Fitting a nanobody to an XRE family regulator

The surface this nanobody covers is a patch of helices and connecting loops on an XRE family transcriptional regulator from Muribaculaceae. It is largely polar, with acidic and basic side chains among a few greasy ones.

Target sequence: MDICDRINAIIQHENMNVSSFARHIGVGDQTVRGVVVMRRNKPGYDFLLKVVRAFDWLDTDWLITGEGNMVRSLKQQPDAAPVTDQVDALLTIIREKDERIEQLIRENTLLRHNP

Starting nanobody: QVQLQESGGGLVQPGGSLRLSCAASGSFSDSNDMGWYRQVPGKERELVATITSSGSTNFADSARGRFTISRGNAKNTVYLQMNNLKPEDTAVYYCWSHDKDSNDDDTWGQGTQVTVSS

Structure prediction before any mutation:
């Protein structure tokens, strides 16, 4: 499995096609086709950087070397289970609700002042 | 067929913030990738931010660290929070969507103007 095959594996993992992959990583369709369909060119640094930045679950070592797993380990990847989001996500929700409550309280005060 | 409606554009001073919203309607699939491109007159549309149906995000270098992108719980809405806006961010911002399960055609909104001027 060469690097072009590994890029195809990413595309298949996201259930994308050439067009959607190109749109998501910010390159032209022909650039993607040249790498994964025609296989005339190995991807350069700029291409690989855009791929790594576009998929936060992607293990960079696997992409470059082919060793290990395509999806990075649980400690380094985004939480794949929405219900098991980290404490930070829960704290964000709590803060947003607290701010909304304060806003509603302020709005109620204004309504009583301006009936 | 899918229709996209942008909102939230407008005039803002440098350093200010705007939040763009895009709502998809019609024959919309939960499998859509969505995002934002922008266009300055005389130039091609360029990537601003994208978010996949699985939640992966990407940003143009000029947007990274200043903009965030998120989806609503129903996944038919995408938001772009733009902070620390600069005059070079002035453009028409287009919502974009790609349905992985249909004809693979990209869908674009009509665009919303964002103007950053002192």
């Amino acid at each position: 499995m060469d690097i072009c095959d590994r890029i195809n594996a990413i595309i298949q993992h996201e259930n994308m096609n050439v067009s959607s992959f190109a749109r998501h990583i910010g390159v032209g369709d022909q650039t993607v086709r040249g790498v994964v369909v025609m296989r005339r060119n190995k991807p350069g640094y700029d291409f690989l950087l855009k791929v790594v930045r576009a998929f936060d679950w992607l293990d960079t070592d696997w992409l470059i070397t082919g060793e290990g797993n395509m999806v990075r380990s649980l400690k380094q990847q985004p939480d794949a289970a929405p219900v098991t989001d980290q404490v930070d996500a829960l704290l964000t929700i709590i803060r947003e609700k607290d701010e909304r409550i304060e806003q509603l309280i302020r709005e109620n005060t204004l309504l009583r002042h301006n009936p | 067929q899918v229709q996209l409606q942008e909102s939230g554009g407008g005039l803002v001073q440098p350093g200010g913030s705007l939040r763009l919203s895009c709502a998809a309607s019609g024959s919309f699939s939960d499998s859509n990738d969505m995002g934002w491109y922008r266009q300055v007159p005389g130039k091609e549309r360029e990537l601003v931010a994208t978010i996949t149906s699985s939640g992966s995000t990407n940003f143009a270098d000029s947007a990274r660290g200043r903009f965030t992108i998120s989806r609503g719980n129903a996944k038919n809405t995408v938001y772009l929070q733009m902070n620390n806006l600069k005059p070079e961010d002035t453009a028409v911002y287009y919502c974009w969507s790609h349905d992985k399960d249909s004809n693979d055609d990209d869908t674009w909104g009509q665009g919303t103007q964002v103007t950053v001027s002192s």

Every structure and binding verdict here comes from computation, and none from experiment. Numbering runs sequentially along each chain, with no antibody scheme. Each step makes substitutions in the incumbent, the best nanobody so far, and is judged against it.

1. What does N58G do? Asn58, in CDR2, hydrogen-bonds to the backbone of target His24 and rests against target Ala54. Result: The variant is predicted to bind far more weakly, and it cannot be placed reliably on the target. Glycine has no side chain to make either contact, which probably removes an anchor.

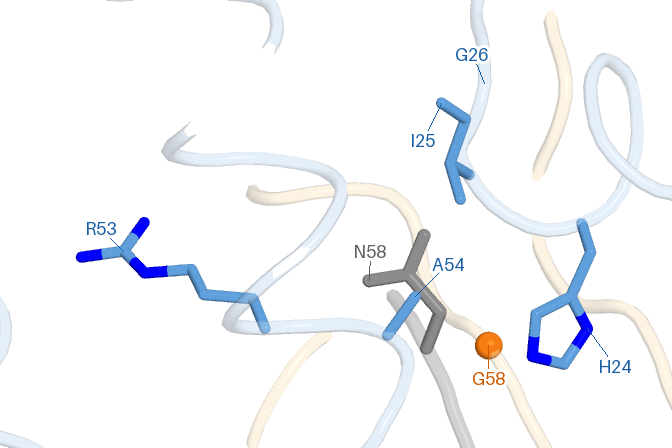
N58G near target His24 and Ala54, with the old side chain in gray, the new residue in orange and the target in blue. These views use one predicted model apiece and draw its polar contacts as dashes; the text follows the consensus of the predictions, so the two can differ.

2. How do N58L and D104V fare together? Asn58 holds the target's His24 backbone, while Asp104 in CDR3 hydrogen-bonds to target Asn17. Result: The calculation strongly disfavors the pair and finds no dependable binding mode. Neither hydrocarbon side chain can form a hydrogen bond, so either could be responsible.

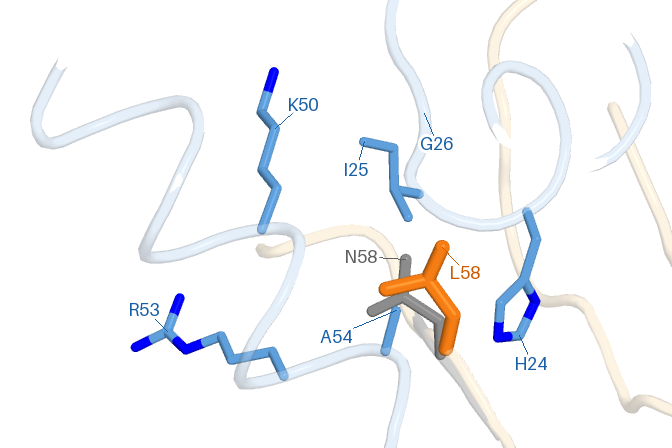
N58L laid onto the earlier pose, near target His24, Arg53 and Ala54.

3. What about S54D with D104E? Ser54 in CDR2 hydrogen-bonds to target Glu14, and Asp104 to target Asn17. Result: A large loss of affinity is expected, and the complex becomes uncertain. Asp54 would put a negative charge beside the target's glutamate, and Glu104 may overreach its partner, but the effects cannot be separated.

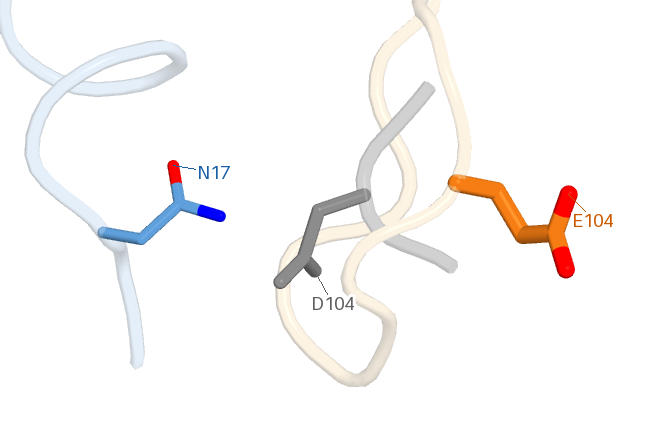
D104E laid onto the earlier pose, beside target Asn17.

4. What happens with S54N alone? This exchanges the hydroxyl that bonds to target Glu14 for an amide. Result: It is predicted to weaken binding. Asn54 bonds to the backbone of Glu14 instead, while the binder's Lys100 loses its own bond to that backbone and its contact with target Asn15. The amide may displace the lysine without offering enough in return.

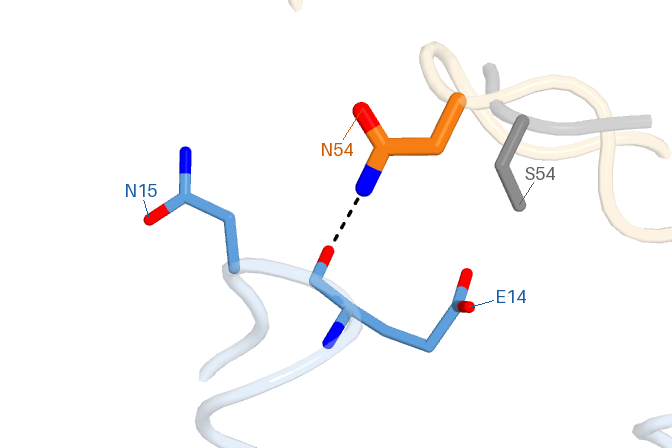
S54N beside target Glu14 and Asn15.

5. How does CDR3 take H98Q and D106Y? His98 lies against target Ser20, and Asp106 forms a salt bridge with target Arg23. Result: The combination is predicted to be harmful. Gln98 hydrogen-bonds to Arg23 and Tyr106 leans on it, but the bridge is gone. The binder's Tyr37 also lets go of Arg23, and its Thr50 loses a bond to the target's His24 backbone. The new contacts seem a poor trade for that network.

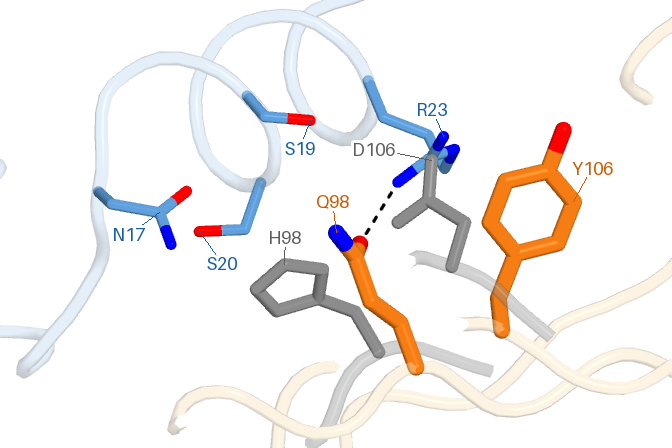
H98Q and D106Y around target Ser20 and Arg23.

6. What does N58Y make of the Asn58 site? The incumbent's amide sits between the target's His24 backbone and Ala54. Result: Binding is predicted to be much weaker, with no credible docked structure. Tyrosine can donate a hydrogen bond, but from much farther out. With glycine also disfavored, the site appears to want asparagine's particular reach and polarity.

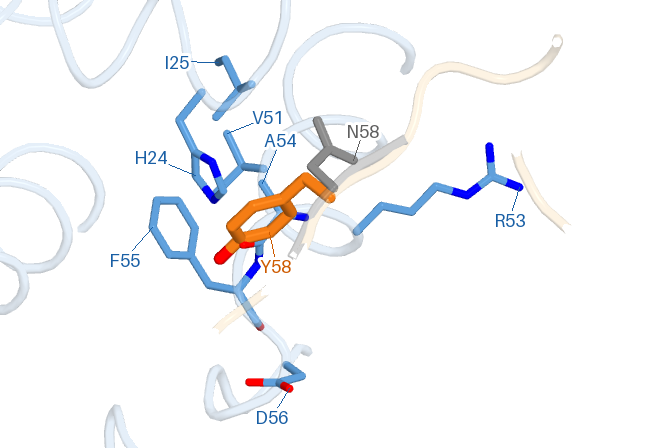
N58Y laid onto the earlier pose, near target His24, Ala54 and Phe55.

7. What follows from S56D? Ser56, in CDR2, only grazes the target's Glu14, His24 and the stretch from Ala54 to Trp57. Result: This is expected to reduce affinity sharply, and no trustworthy complex emerges. Target Glu14 and Asp56 could repel a carboxylate, or the spot may simply be too tight for more than serine.

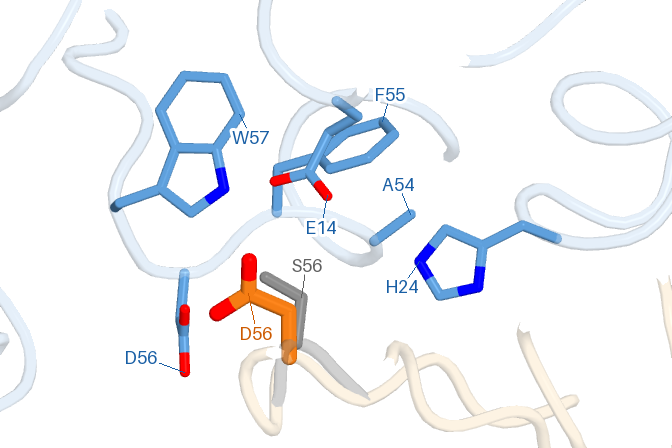
S56D laid onto the earlier pose, near target Glu14, Asp56 and Trp57.

8. How do T57V and H98P perform? Thr57 brushes target His24, Arg53 and Ala54, and His98 contacts target Ser20. Result: They are heavily disfavored by the calculation, which leaves the binder's position unresolved. Proline could distort the CDR3 backbone, and valine removes a hydroxyl from CDR2, though neither is tested alone.

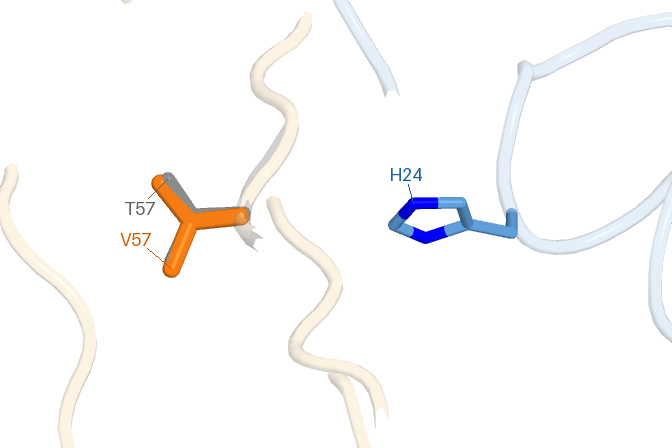
T57V laid onto the earlier pose, near target His24.

9. What if neighbors change together, as T57Y and N58K? Thr57 sits lightly by target His24, Arg53 and Ala54, while Asn58 bonds to the His24 backbone. Result: The pair is predicted to be very harmful, and the model settles on no convincing arrangement. Losing Asn58 could suffice, as steps 1 and 6 suggest, so little is learned about Tyr57.

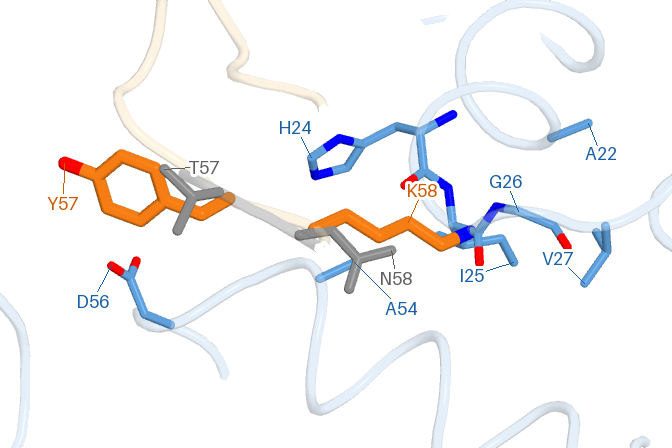
T57Y and N58K laid onto the earlier pose, near target His24, Ile25 and Ala54.

10. What is the effect of H98D? The ring of His98 rests on target Ser20. Result: The variant is predicted to bind more tightly and becomes the incumbent. Asp98 keeps the Ser20 contact, and the binder's Trp96 joins it there. Binder Thr52 gains a hydrogen bond to target Glu14, while Lys100 trades its earlier contacts for a bond to the target's Asn15 backbone. A shorter side chain may let its neighbors settle more closely.

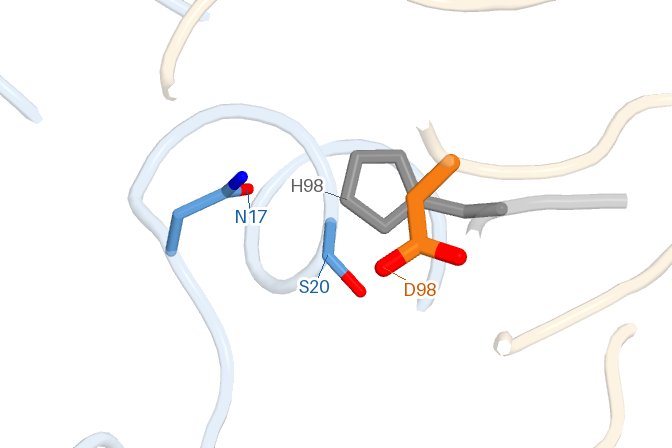
H98D beside target Asn17 and Ser20.

11. Where do S56K and N103D lead? Ser56 now hydrogen-bonds to target Trp57, and Asn103 in CDR3 skims target Asn17. Result: They are predicted to weaken binding greatly, leaving the docking in doubt. Position 56 has now fared poorly with either charge, which hints that size matters there, although Asp103 may share the blame.

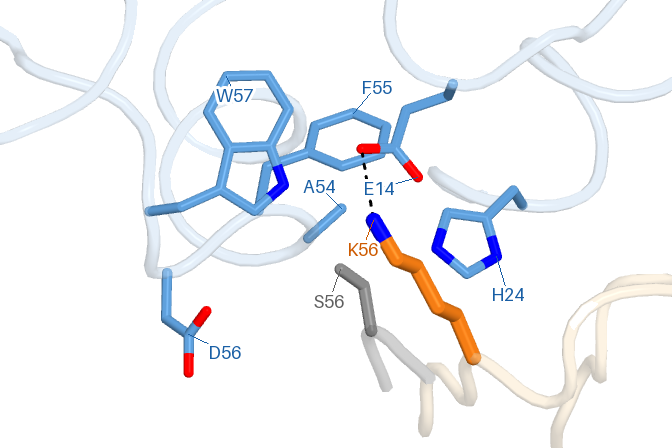
S56K near target Glu14, Asp56 and Trp57.

12. How does T52Y combine with the reversal D98H? Thr52, in CDR2, bonds to target Glu14 and touches target His24, while Asp98 meets target Ser20. Result: Affinity is expected to fall steeply, and no reliable complex is found. The reversal undoes step 10, but the starting design docked with His98, so crowding by Tyr52 is the likelier cause of the lost placement.

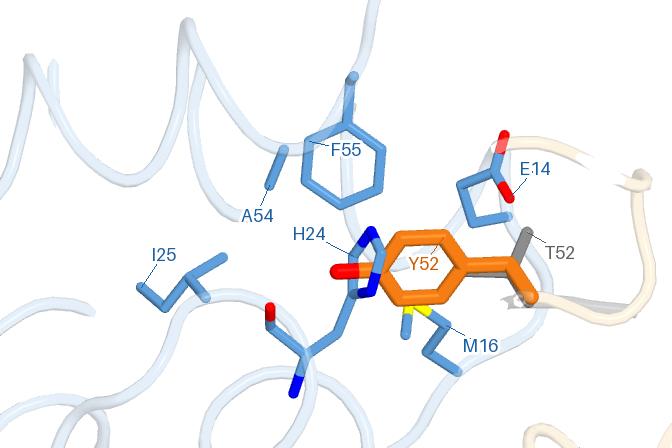
T52Y laid onto the earlier pose, among target Glu14, Met16 and His24.

13. What do D98E and D105S bring? Asp98 contacts target Ser20, and Asp105 makes only glancing contact with target Ser19. Result: The calculation disfavors them. Glu98 reaches target Arg23 to form a salt bridge, and binder Tyr37 gains a bond to it, but Asp106 no longer nestles against that arginine. Ser105 makes no lasting contact. The longer acid may compete with Asp106, so an added salt bridge need not be a net gain.

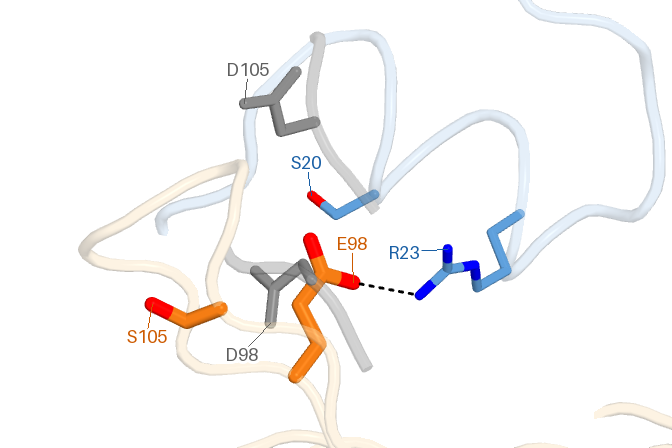
D98E and D105S, with target Ser20 and Arg23.

14. And S102L with D106M? Ser102 has no regular partner on the target, whereas Asp106 bonds to target Ser19 and salt-bridges target Arg23. Result: This variant is predicted to bind more weakly. Leu102 stays clear of the target, and Met106 merely lies against Arg23. Asp98 takes over the salt bridge, but framework Tyr37 and Leu47 lose target Arg23 and Gly26, respectively. As in step 5, removing the acid at 106 coincides with Tyr37 slipping, which suggests that it helps position the arginine.

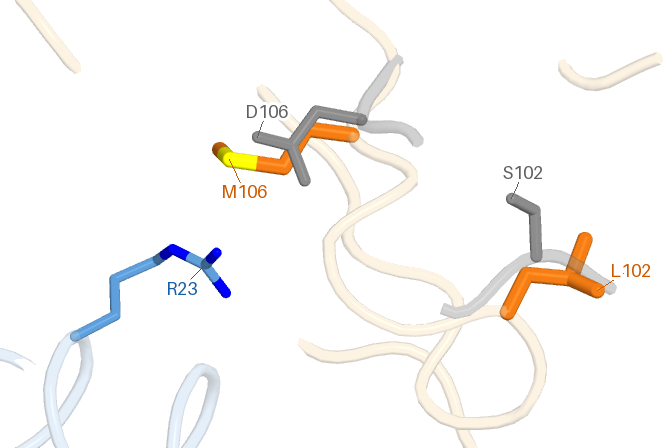
D106M and S102L with target Arg23, the old binder laid onto the new pose.

15. What comes of N32R and N103G? Asn32, in CDR1, makes no consistent target contact, and Asn103 just brushes target Asn17. Result: Together they are predicted to be helpful, and both enter the incumbent. Neither new residue holds the target. Binder Asp33 now meets target Ser20 as Asp98 withdraws, and Lys100 settles against target Met16. The effect may come through loop shape, but the contacts do not show which substitution is responsible.

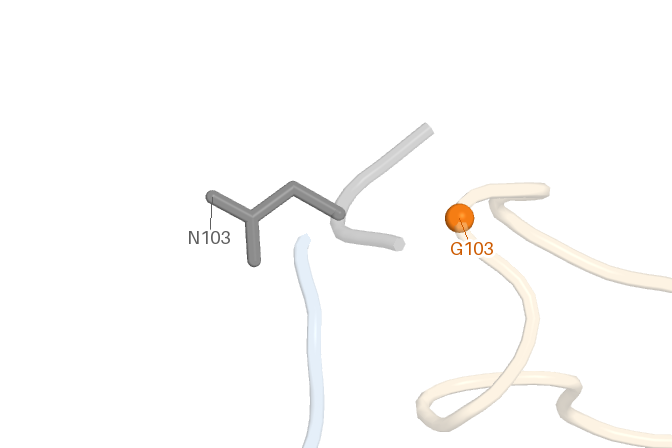
N103G with the old binder laid onto the new pose, and no target residue close enough to draw.

16. How do S54A and D106H play out? Ser54 bonds to target Glu14, and Asp106 engages target Ser19 and Arg23. Result: A large drop in affinity is predicted, and the binder shifts on the target. Ala54 hardly reaches Glu14, while His106 hydrogen-bonds to Arg23 without the charge pairing. Binder Ser56 picks up Glu14 and Asp98 bridges to Arg23, yet Asp33 loses target Ser20 and Tyr37 loses its bond to the Arg23 backbone. Disturbing both loops at once probably outweighs those gains.

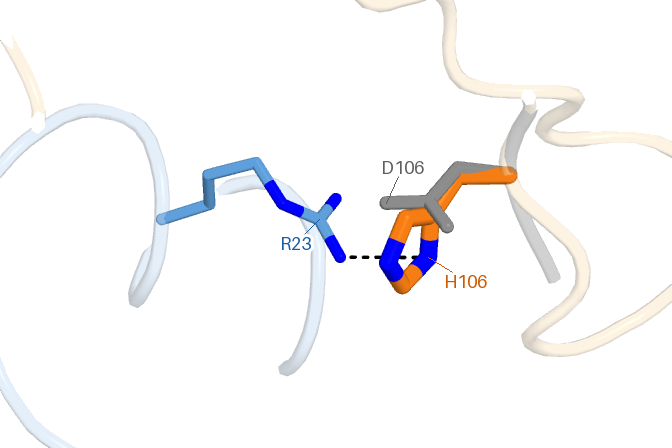
D106H beside target Arg23, the old binder laid onto the new pose.

17. What about T52H with D98H? Thr52 bonds to target Glu14 and fits against target Met16 and His24, while Asp98 is now only just in reach of target Ser20. Result: The pair is expected to reduce affinity greatly. His52 keeps Met16 but loses His24 and bonds to the Glu14 backbone instead. His98 contacts target Asn17 and Ser20, as binder Asp33 loses Ser20 and Ser54 loses its Glu14 bond. Both rings may crowd out their neighbors.

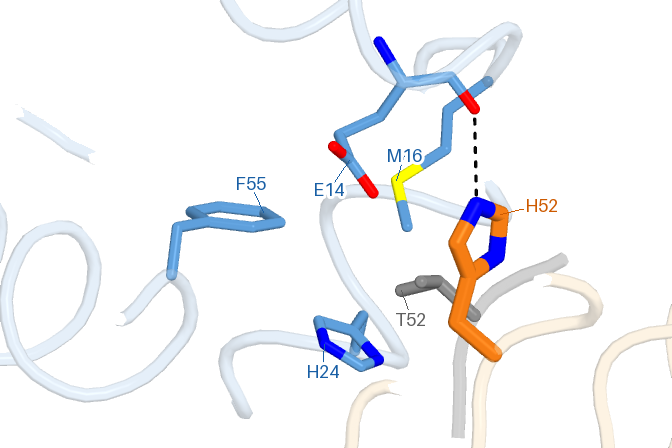
T52H among target Glu14, Met16, His24 and Phe55.

18. What do S54M and D105N do? Ser54 hydrogen-bonds to target Glu14, and Asp105 sits loosely by target Asn17 and Ser19. Result: They are predicted to strengthen binding, and both are kept. Met54 lies along Glu14, which gains a hydrogen bond from binder Ser56. The backbone of Asn105 bonds to Asn17, and binder Asp104 now touches target Val18 and bonds to its backbone. Dropping one of several adjacent acids may help CDR3 settle, but neither substitution can be credited alone.

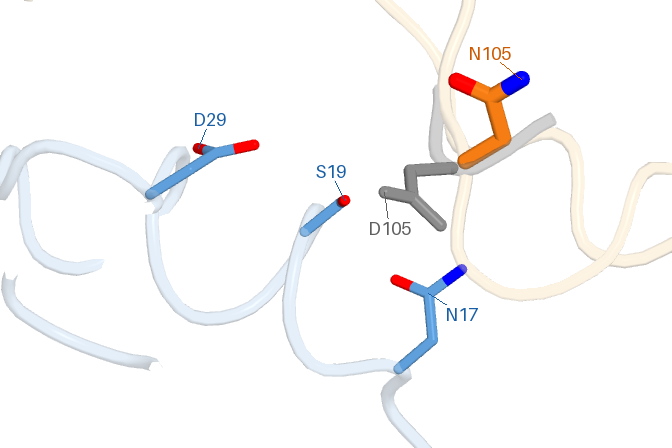
D105N near target Asn17, Ser19 and Asp29.

The best design overall carries N32R, S54M, H98D, N103G and D105N. It is predicted to bind far more tightly than the start, with a confidently modelled interface.

Final nanobody: QVQLQESGGGLVQPGGSLRLSCAASGSFSDSRDMGWYRQVPGKERELVATITSMGSTNFADSARGRFTISRGNAKNTVYLQMNNLKPEDTAVYYCWSDDKDSGDNDTWGQGTQVTVSS

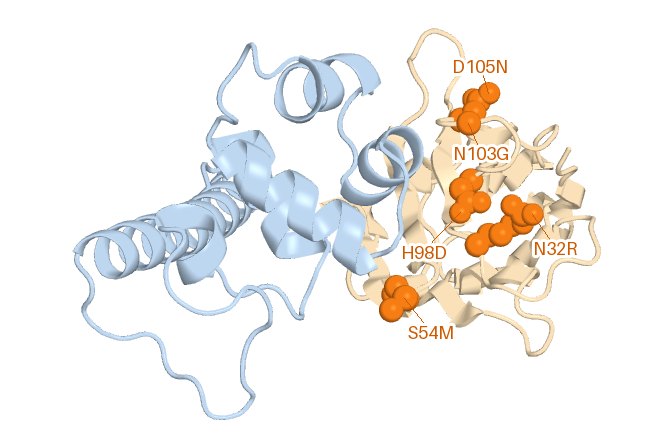
The final complex, with the target in pale blue, the binder in pale orange and the changed side chains as orange spheres.

What does this target want? The predictions favor a close polar fit around its Arg23 and His24. Arg23 is best served by the binder's Asp106, surrounded by the aromatic Tyr37, Trp96 and Trp108. His24 takes hydrogen bonds from Thr50 and Asn58, and every variant replacing Asn58 fares far worse.

At target Glu14, the calculations prefer small hydroxyl side chains at binder positions 52 and 56, with room for methionine alongside at 54. Along the target's Asn15 to Ser20, they favor the polar contacts of binder Asp33, Lys100, Asp104 and Asn105, with a short aspartate at 98. Binder Asp104 and Asp61 complete the final model with salt bridges to target Arg33 and Arg53, respectively.

The predictions argue against rings at 52, charged side chains at 56, an acid at 54, longer side chains at 98 and giving up the carboxylate at 106. Most of these warnings come from paired substitutions, so they are less certain than the preference for asparagine at 58.